The target is 3-oxoacyl-ACP reductase from Verrucomicrobiota.

Target sequence: MINISSVIGLIGNAGQANYAASKAGLIGLTKSLAREFASRSVTVNAIAPGFIVTDMTDALSDELKDGIKSKIPLGELGEVDDISNAVEYLAGSGGKYITGQVLTVDGGMVI

Starting binder: MKKRYLIVESRRPEDGEIKQDIYAVDIDTLEIYDLTEVAKKGKVKGVSEKLVKVDPEKVESNNILKIILKELKKLNQ

A model of the two together, with the target as the first chain:
């Protein structure tokens, strides 16, 4: 679920600071779990989505969507397939030797 | 194929703040565990023994989890 207020908060200065802090927590958690599980040959990786087009984001006005796009370096909202492809890579053969990594799929919104 | 967990971040507004929800998904069984409280503490020792399963109703409303579960189901076919 993408909540309208969470996305609006991400494009403001305060929202970007909050996002950076929460990303640091996600990175730490992911690396810690990866270390704990590595001895069992279990990998642990994370996906951190940005602004993805869903039924919830379709309810946003075109004006609000355009404002959000202007804050995304790639200039577009993400699509469902952008998340699906990241999942396929990490869960499939491409992710076999990857652990402890956070893949941010947000068009560069928070870099 | 080795066992894998995929951690998923989702954000929502609450009380004028952006709240972070963090889940772990077992990519083989599709079981979902809530790691939000663990992430707030920043300590993860023994987490595998303290995992809290997600209420299925919560999963139904989460668009990011729906996308991930749909792709994992496809990969497991």
């Amino acid at each position: 679920m993408i909540n309208i207020s969470s996305v609006i908060g991400l494009i403001g200065n305060a929202g970007q600071a909050n996002y950076a802090a929460s990303k640091a927590g996600l990175i730490g958690l992911t690396k810690s779990l990866a270390r704990e599980f590595a001895s069992r040959s279990v990998t642990v990786n994370a996906i951190a989505p940005g602004f993805i087009v869903t039924d919830m984001t379709d309810a946003l006005s075109d004006e609000l969507k355009d404002g959000i796009k202007s804050k995304i370096p790639l200039g577009e909202l993400g699509e469902v397939d952008d998340i699906s492809n990241a999942v396929e890579y990490l869960a499939g053969s491409g992710g076999k030797y990857i652990t402890g990594q956070v893949l941010t799929v947000d068009g560069g919104m928070v870099i | 194929m080795k066992k894998r967990y995929l951690i998923v971040e989702s954000r929502r507004p609450e009380d004028g703040e952006i709240k972070q929800d963090i889940y772990a998904v077992d990519i083989d069984t599709l079981e979902i565990y809530d790691l939000t409280e663990v992430a707030k503490k920043g300590k993860v020792k023994g987490v595998s023994e303290k995992l809290v399963k997600v209420d299925p109703e919560k999963v139904e409303s989460n668009n990011i989890l729906k996308i991930i579960l749909k792709e994992l189901k496809k990969l497991n076919q």

Every structure here is computed, and every binding outcome is inferred from those structures rather than measured.

We begin with V44Y. The binder's Val44 sits in a loop, against Leu29 and Ser32 of a target helix. The predicted interaction benefits, and this variant becomes the incumbent, the design we build on. Tyrosine keeps both contacts, adds target Gly28 and hydrogen-bonds to the backbone of Gly25, so its longer reach probably helps.

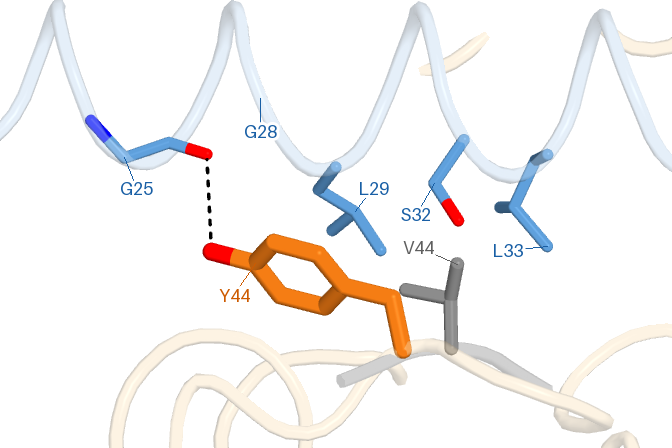
V44Y, with the old side chain gray, the new one orange, and target residues including Gly25, Gly28, Leu29 and Ser32 blue. These views use one predicted model apiece and draw its polar contacts as dashes; the text counts only contacts that most of the models share.

Now take I7A. Ile7, in the binder's first strand, rests on target Thr30, Val44 and Ala46, while its backbone pairs with Asn45 and Ile47. The result is a large decrease in predicted binding. Alanine preserves the pairing but packs only against Ala46, suggesting that backbone hydrogen bonds need a buried side chain alongside them.

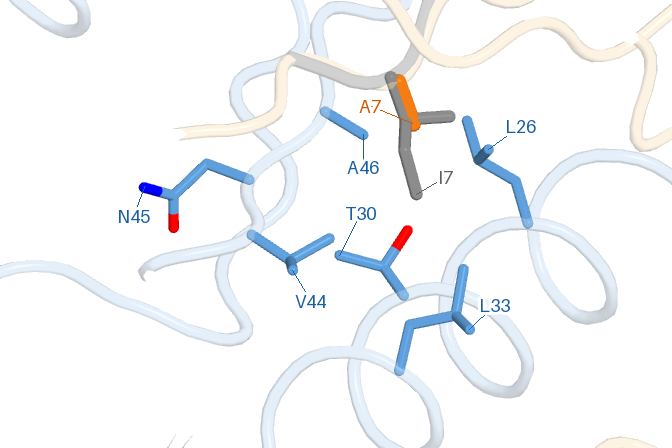
I7A beside target Thr30, Val44 and Ala46.

Y5S/S48K changes binder Tyr5, a strand residue lying against target Phe37, Val42 and Val44, and binder Ser48, a loop residue hydrogen-bonded to target Glu36 and Arg40. Modelled binding worsens sharply. The new serine retains only backbone pairing, and the lysine finds no lasting partner. Either loss could be responsible.

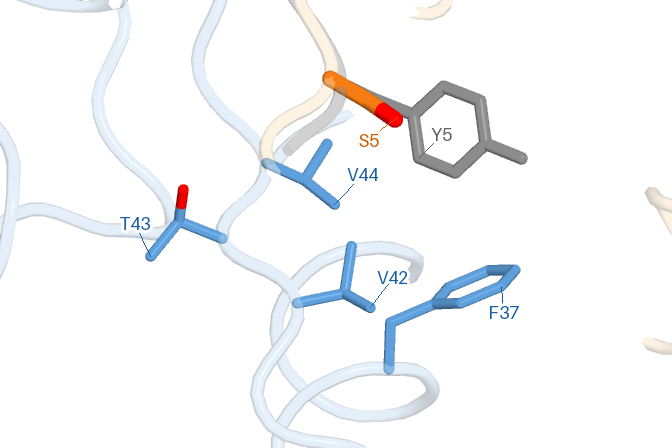
Y5S beside target Phe37, Val42 and Val44.

E71Q takes us to the binder's third helix, where Glu71 touches target Ser84 and Val87, close to the negative charge of Glu88. This variant roughly matches the incumbent in the predictions. Glutamine keeps the packing and removes the like charge, which is apparently not enough to matter.

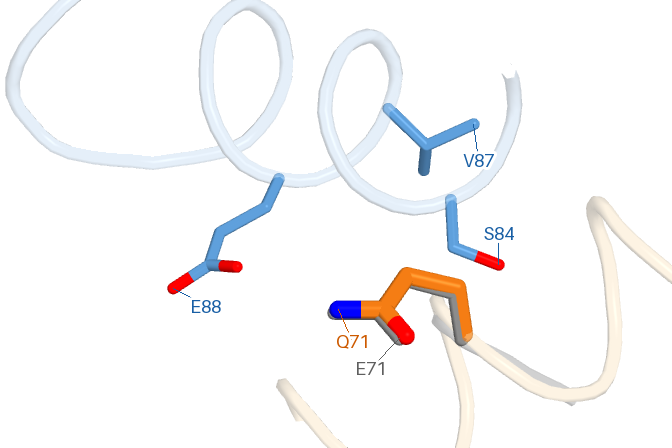
E71Q facing target Ser84, Val87 and Glu88.

With I7W, we return to the isoleucine seated on target Thr30, Val44 and Ala46. The computed interaction suffers badly. Tryptophan keeps those neighbors, adds target Leu29 and Leu33, and hydrogen-bonds to Thr30. The contacts don't explain the loss, though the ring may be too bulky to fit comfortably.

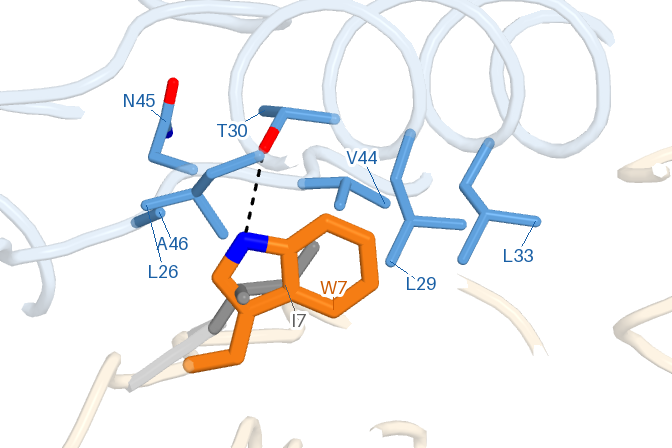
I7W among target Leu29, Thr30, Leu33, Val44 and Ala46.

I7D puts aspartate in place of that same isoleucine, among the same mostly nonpolar neighbors. Predicted binding drops steeply. The binder shifts, and the residue loses its backbone pairing, only grazing target Ile2 and Ile4. Burying a charge is probably costly, and together these replacements suggest a site suited to a medium-sized hydrophobic side chain.

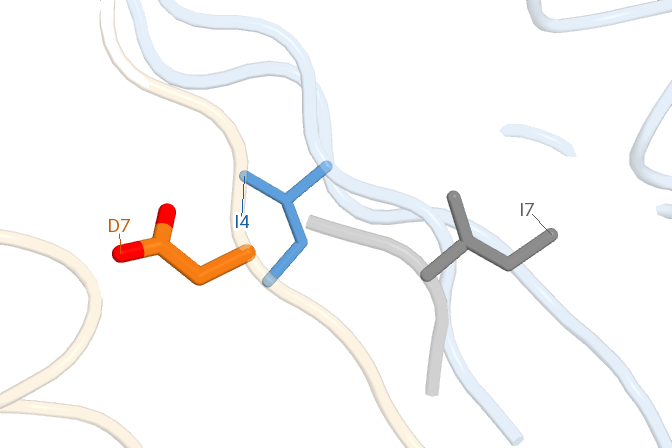
I7D near target Ile4, with the old binder laid onto the new pose.

Next is I18Q/Y44R. Ile18, in the binder's second strand, contacts target Ser6 and Leu10, while binder Tyr44 lies along the target helix from Gly25 to Ser32. Binding is predicted to worsen greatly. Glutamine holds no steady contact; arginine keeps the packing but bonds to Ser32 instead of Gly25. Losing the isoleucine's hydrophobic contact may matter, but we can't separate the two effects.

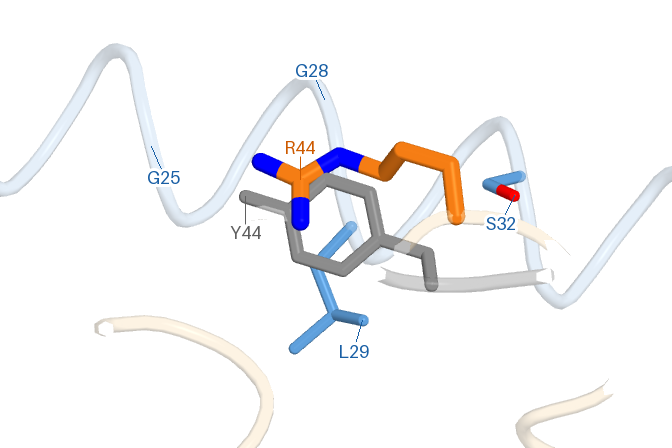
Y44R alongside target Gly25, Gly28, Leu29 and Ser32.

P13H replaces a proline in the binder's first strand that only brushes target Ser6. The variant is computed to be about level with the incumbent. Histidine makes equally little contact, so the interface probably gains little and loses little.

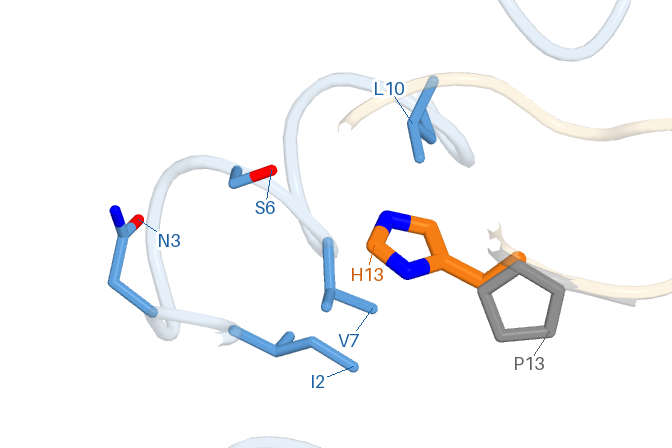
P13H near target Asn3, Ser6 and Leu10.

E71Y revisits the glutamate that touches target Ser84 and Val87 beside Glu88. The modelled interaction suffers. Tyrosine keeps the packing and even hydrogen-bonds to Glu88, but binder Ile67 and Leu75 lose their contacts with target Ile83 and Glu88, respectively. The ring may disturb how the helix sits.

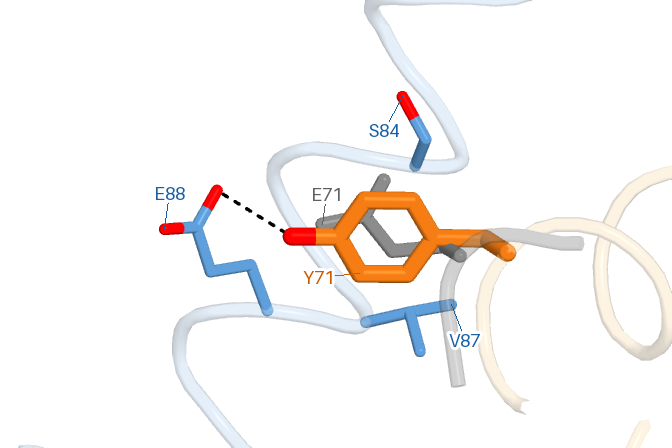
E71Y facing target Ser84, Val87 and Glu88.

Consider E9P/Y44V. Binder Glu9 lies against target Leu26 and Ala48 and pairs with the backbone of Ile47; binder Tyr44 reaches target Gly25. We see essentially no change in predicted binding. Proline, lacking an amide hydrogen, loses the pairing but keeps the packing, and valine touches target Ser32 and Leu33. A new hydrogen bond from binder Arg11 to target Gly15 might compensate, but the contacts leave this tie largely unexplained.

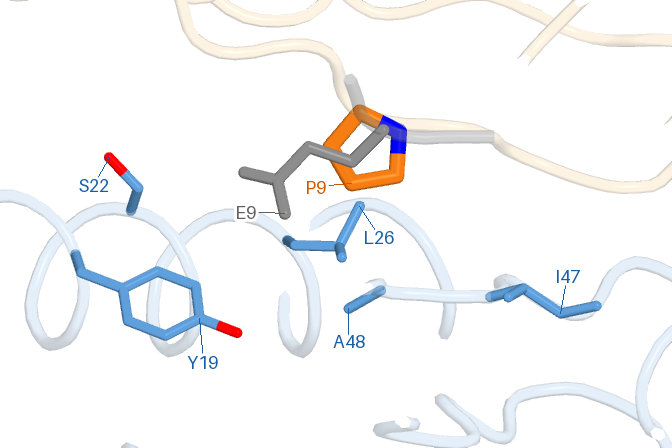
E9P beside target Leu26, Ile47 and Ala48.

K3R/L6K alters binder Lys3, a loop residue on target Val42, and binder Leu6, a strand residue against target Ile47, Val87 and Leu90. Computed binding worsens severely. Arginine keeps the Val42 contact, whereas the new lysine only skims its surroundings. A charge in this hydrophobic patch is the likelier cause, although neither replacement is tested alone.

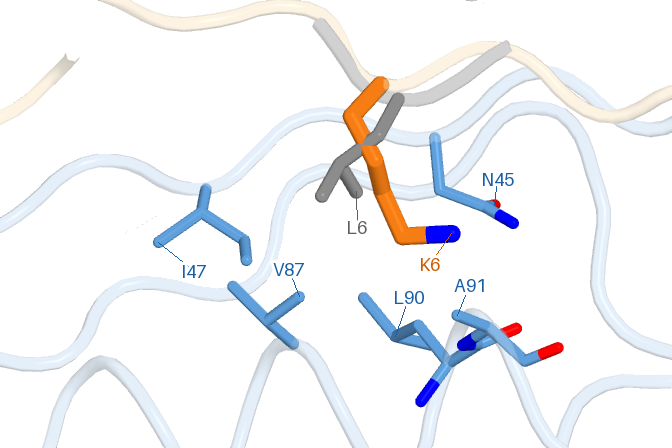
L6K among target Ile47, Val87, Leu90 and Ala91.

In Y44I/I64L, we replace the tyrosine on target Gly28, Leu29 and Ser32, along with Ile64 of the binder's third helix, which touches target Pro49. The pair is predicted to underperform the incumbent. Leucine still meets Pro49, but the new isoleucine merely grazes target Glu36. The loop's lost packing plausibly contributes.

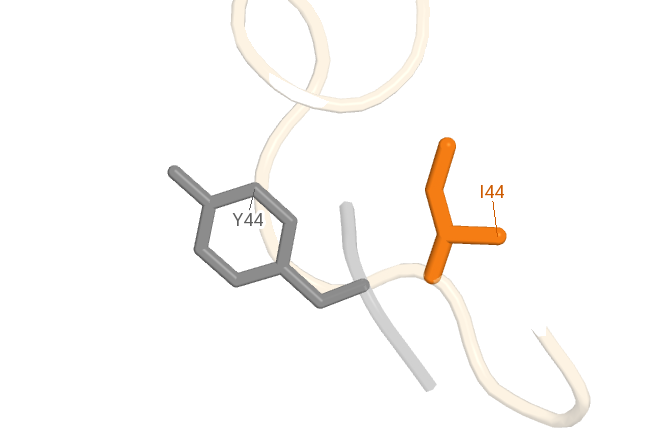
Y44I, with the old binder superimposed on the new pose.

Y44L/I64V changes those two residues again, starting from the same contacts. The predicted interaction suffers. Valine stays on target Pro49, and leucine keeps the tyrosine's packing partners without the Gly25 hydrogen bond. The cost could come from losing the aromatic side chain or from shortening binder residue 64.

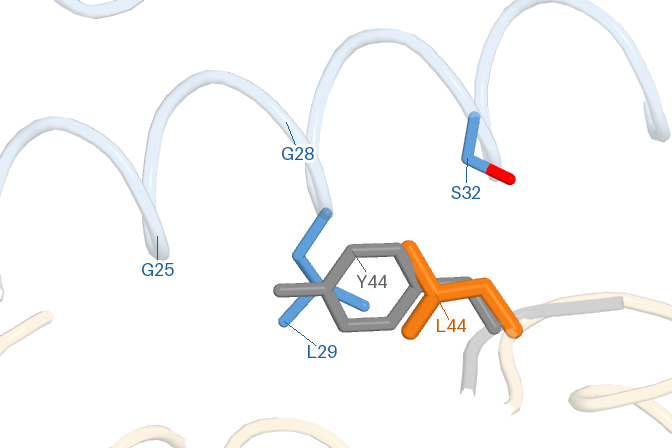
Y44L alongside target Gly25, Gly28, Leu29 and Ser32.

Now I27V/E71R. Binder Ile27 sits in a loop against target Ala91, and binder Glu71, as we've seen, lies near target Glu88. Predicted binding increases, and this variant, still carrying V44Y, becomes the incumbent. Valine keeps the Ala91 contact, while arginine retains target Ser84 and Val87 and forms a salt bridge with Glu88. Since neutral replacements there brought no gain, charge attraction is a reasonable explanation, though I27V may contribute.

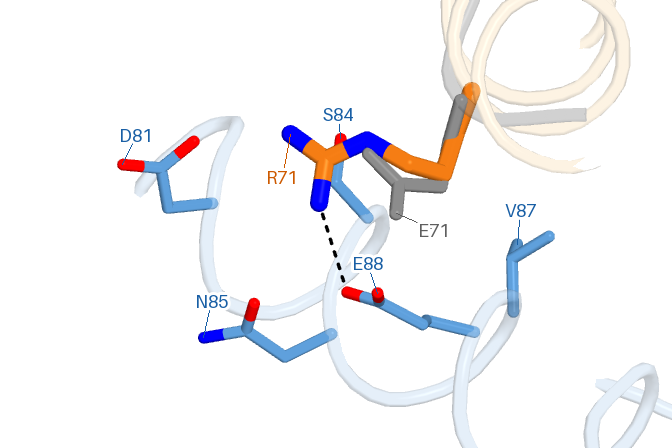
E71R facing target Ser84, Val87 and Glu88.

P13L/V38L changes two marginal contacts. Binder Pro13 now brushes target Met1, Asn3 and Ser6, and Val38, in the binder's first helix, just reaches target Leu29. Modelled binding worsens. Binder Leu13 settles against target Leu10, while binder Leu38 has no stable target contact. These small changes offer no clear explanation.

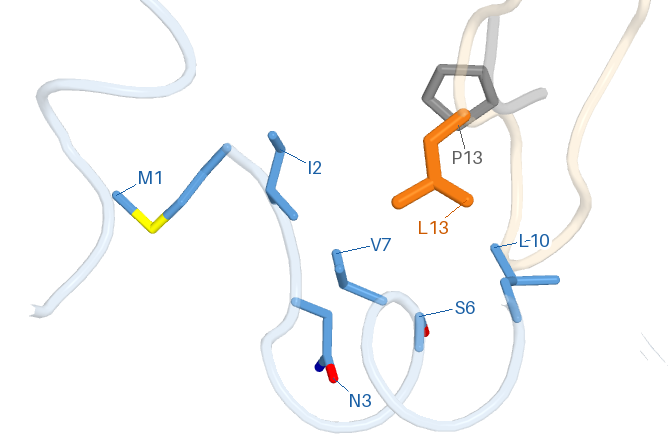
P13L near target Met1, Asn3, Ser6 and Leu10.

Then there is E9L/Y44R. In this incumbent, binder Glu9 forms a salt bridge with target Lys23 besides touching Leu26 and Ala48. Binder Tyr44 covers target Gly28, Leu29 and Ser32, now without its Gly25 bond. The variant falls short of the incumbent in the predictions. Leucine keeps the backbone pairing but loses the salt bridge and turns to target Tyr19 and Ser22, while arginine makes no persistent contact. Either change could account for the decline.

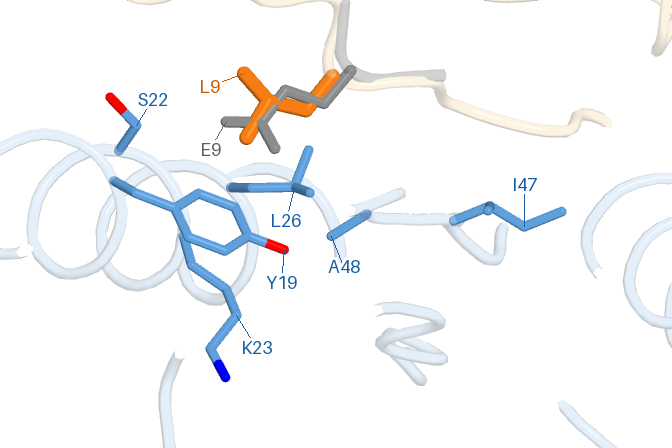
E9L among target Tyr19, Ser22, Lys23 and Leu26.

The best design overall is therefore I27V/V44Y/E71R. It is predicted to bind far better than the starting binder, and its interface is modelled with confidence.

Final binder: MKKRYLIVESRRPEDGEIKQDIYAVDVDTLEIYDLTEVAKKGKYKGVSEKLVKVDPEKVESNNILKIILKRLKKLNQ

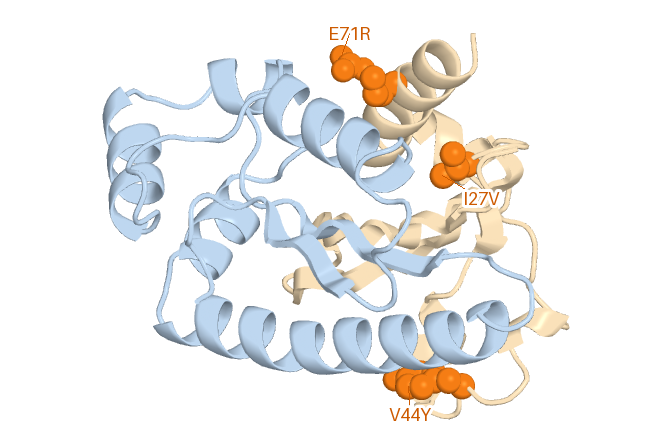
The whole final complex, with the target pale blue, the binder pale orange and the I27V/V44Y/E71R side chains as orange spheres.

So what does this target want? The predictions favor a binder strand that pairs with the backbone of target Thr43, Asn45 and Ile47 and covers the nearby hydrophobic surface. The clearest preference is for isoleucine at binder position 7, where smaller, bulkier and charged replacements all fare far worse. Paired replacements also support keeping the binder's aromatic Tyr5, its aliphatic Leu6 and Ile18, and its small, polar Ser48, which bonds to target Glu36 and Arg40.

Around that strand, the predictions favor tyrosine at binder position 44, lying along target Gly28, Leu29 and Ser32. They also favor arginine at binder position 71, opposite target Glu88, at least in company with valine at 27. They argue against putting charges into the hydrophobic patches or trimming the side chains that fill them. And they warn against adding bulk just to gain contacts: tryptophan at 7 and tyrosine at 71 each touch more of the target, yet both are predicted to bind less well.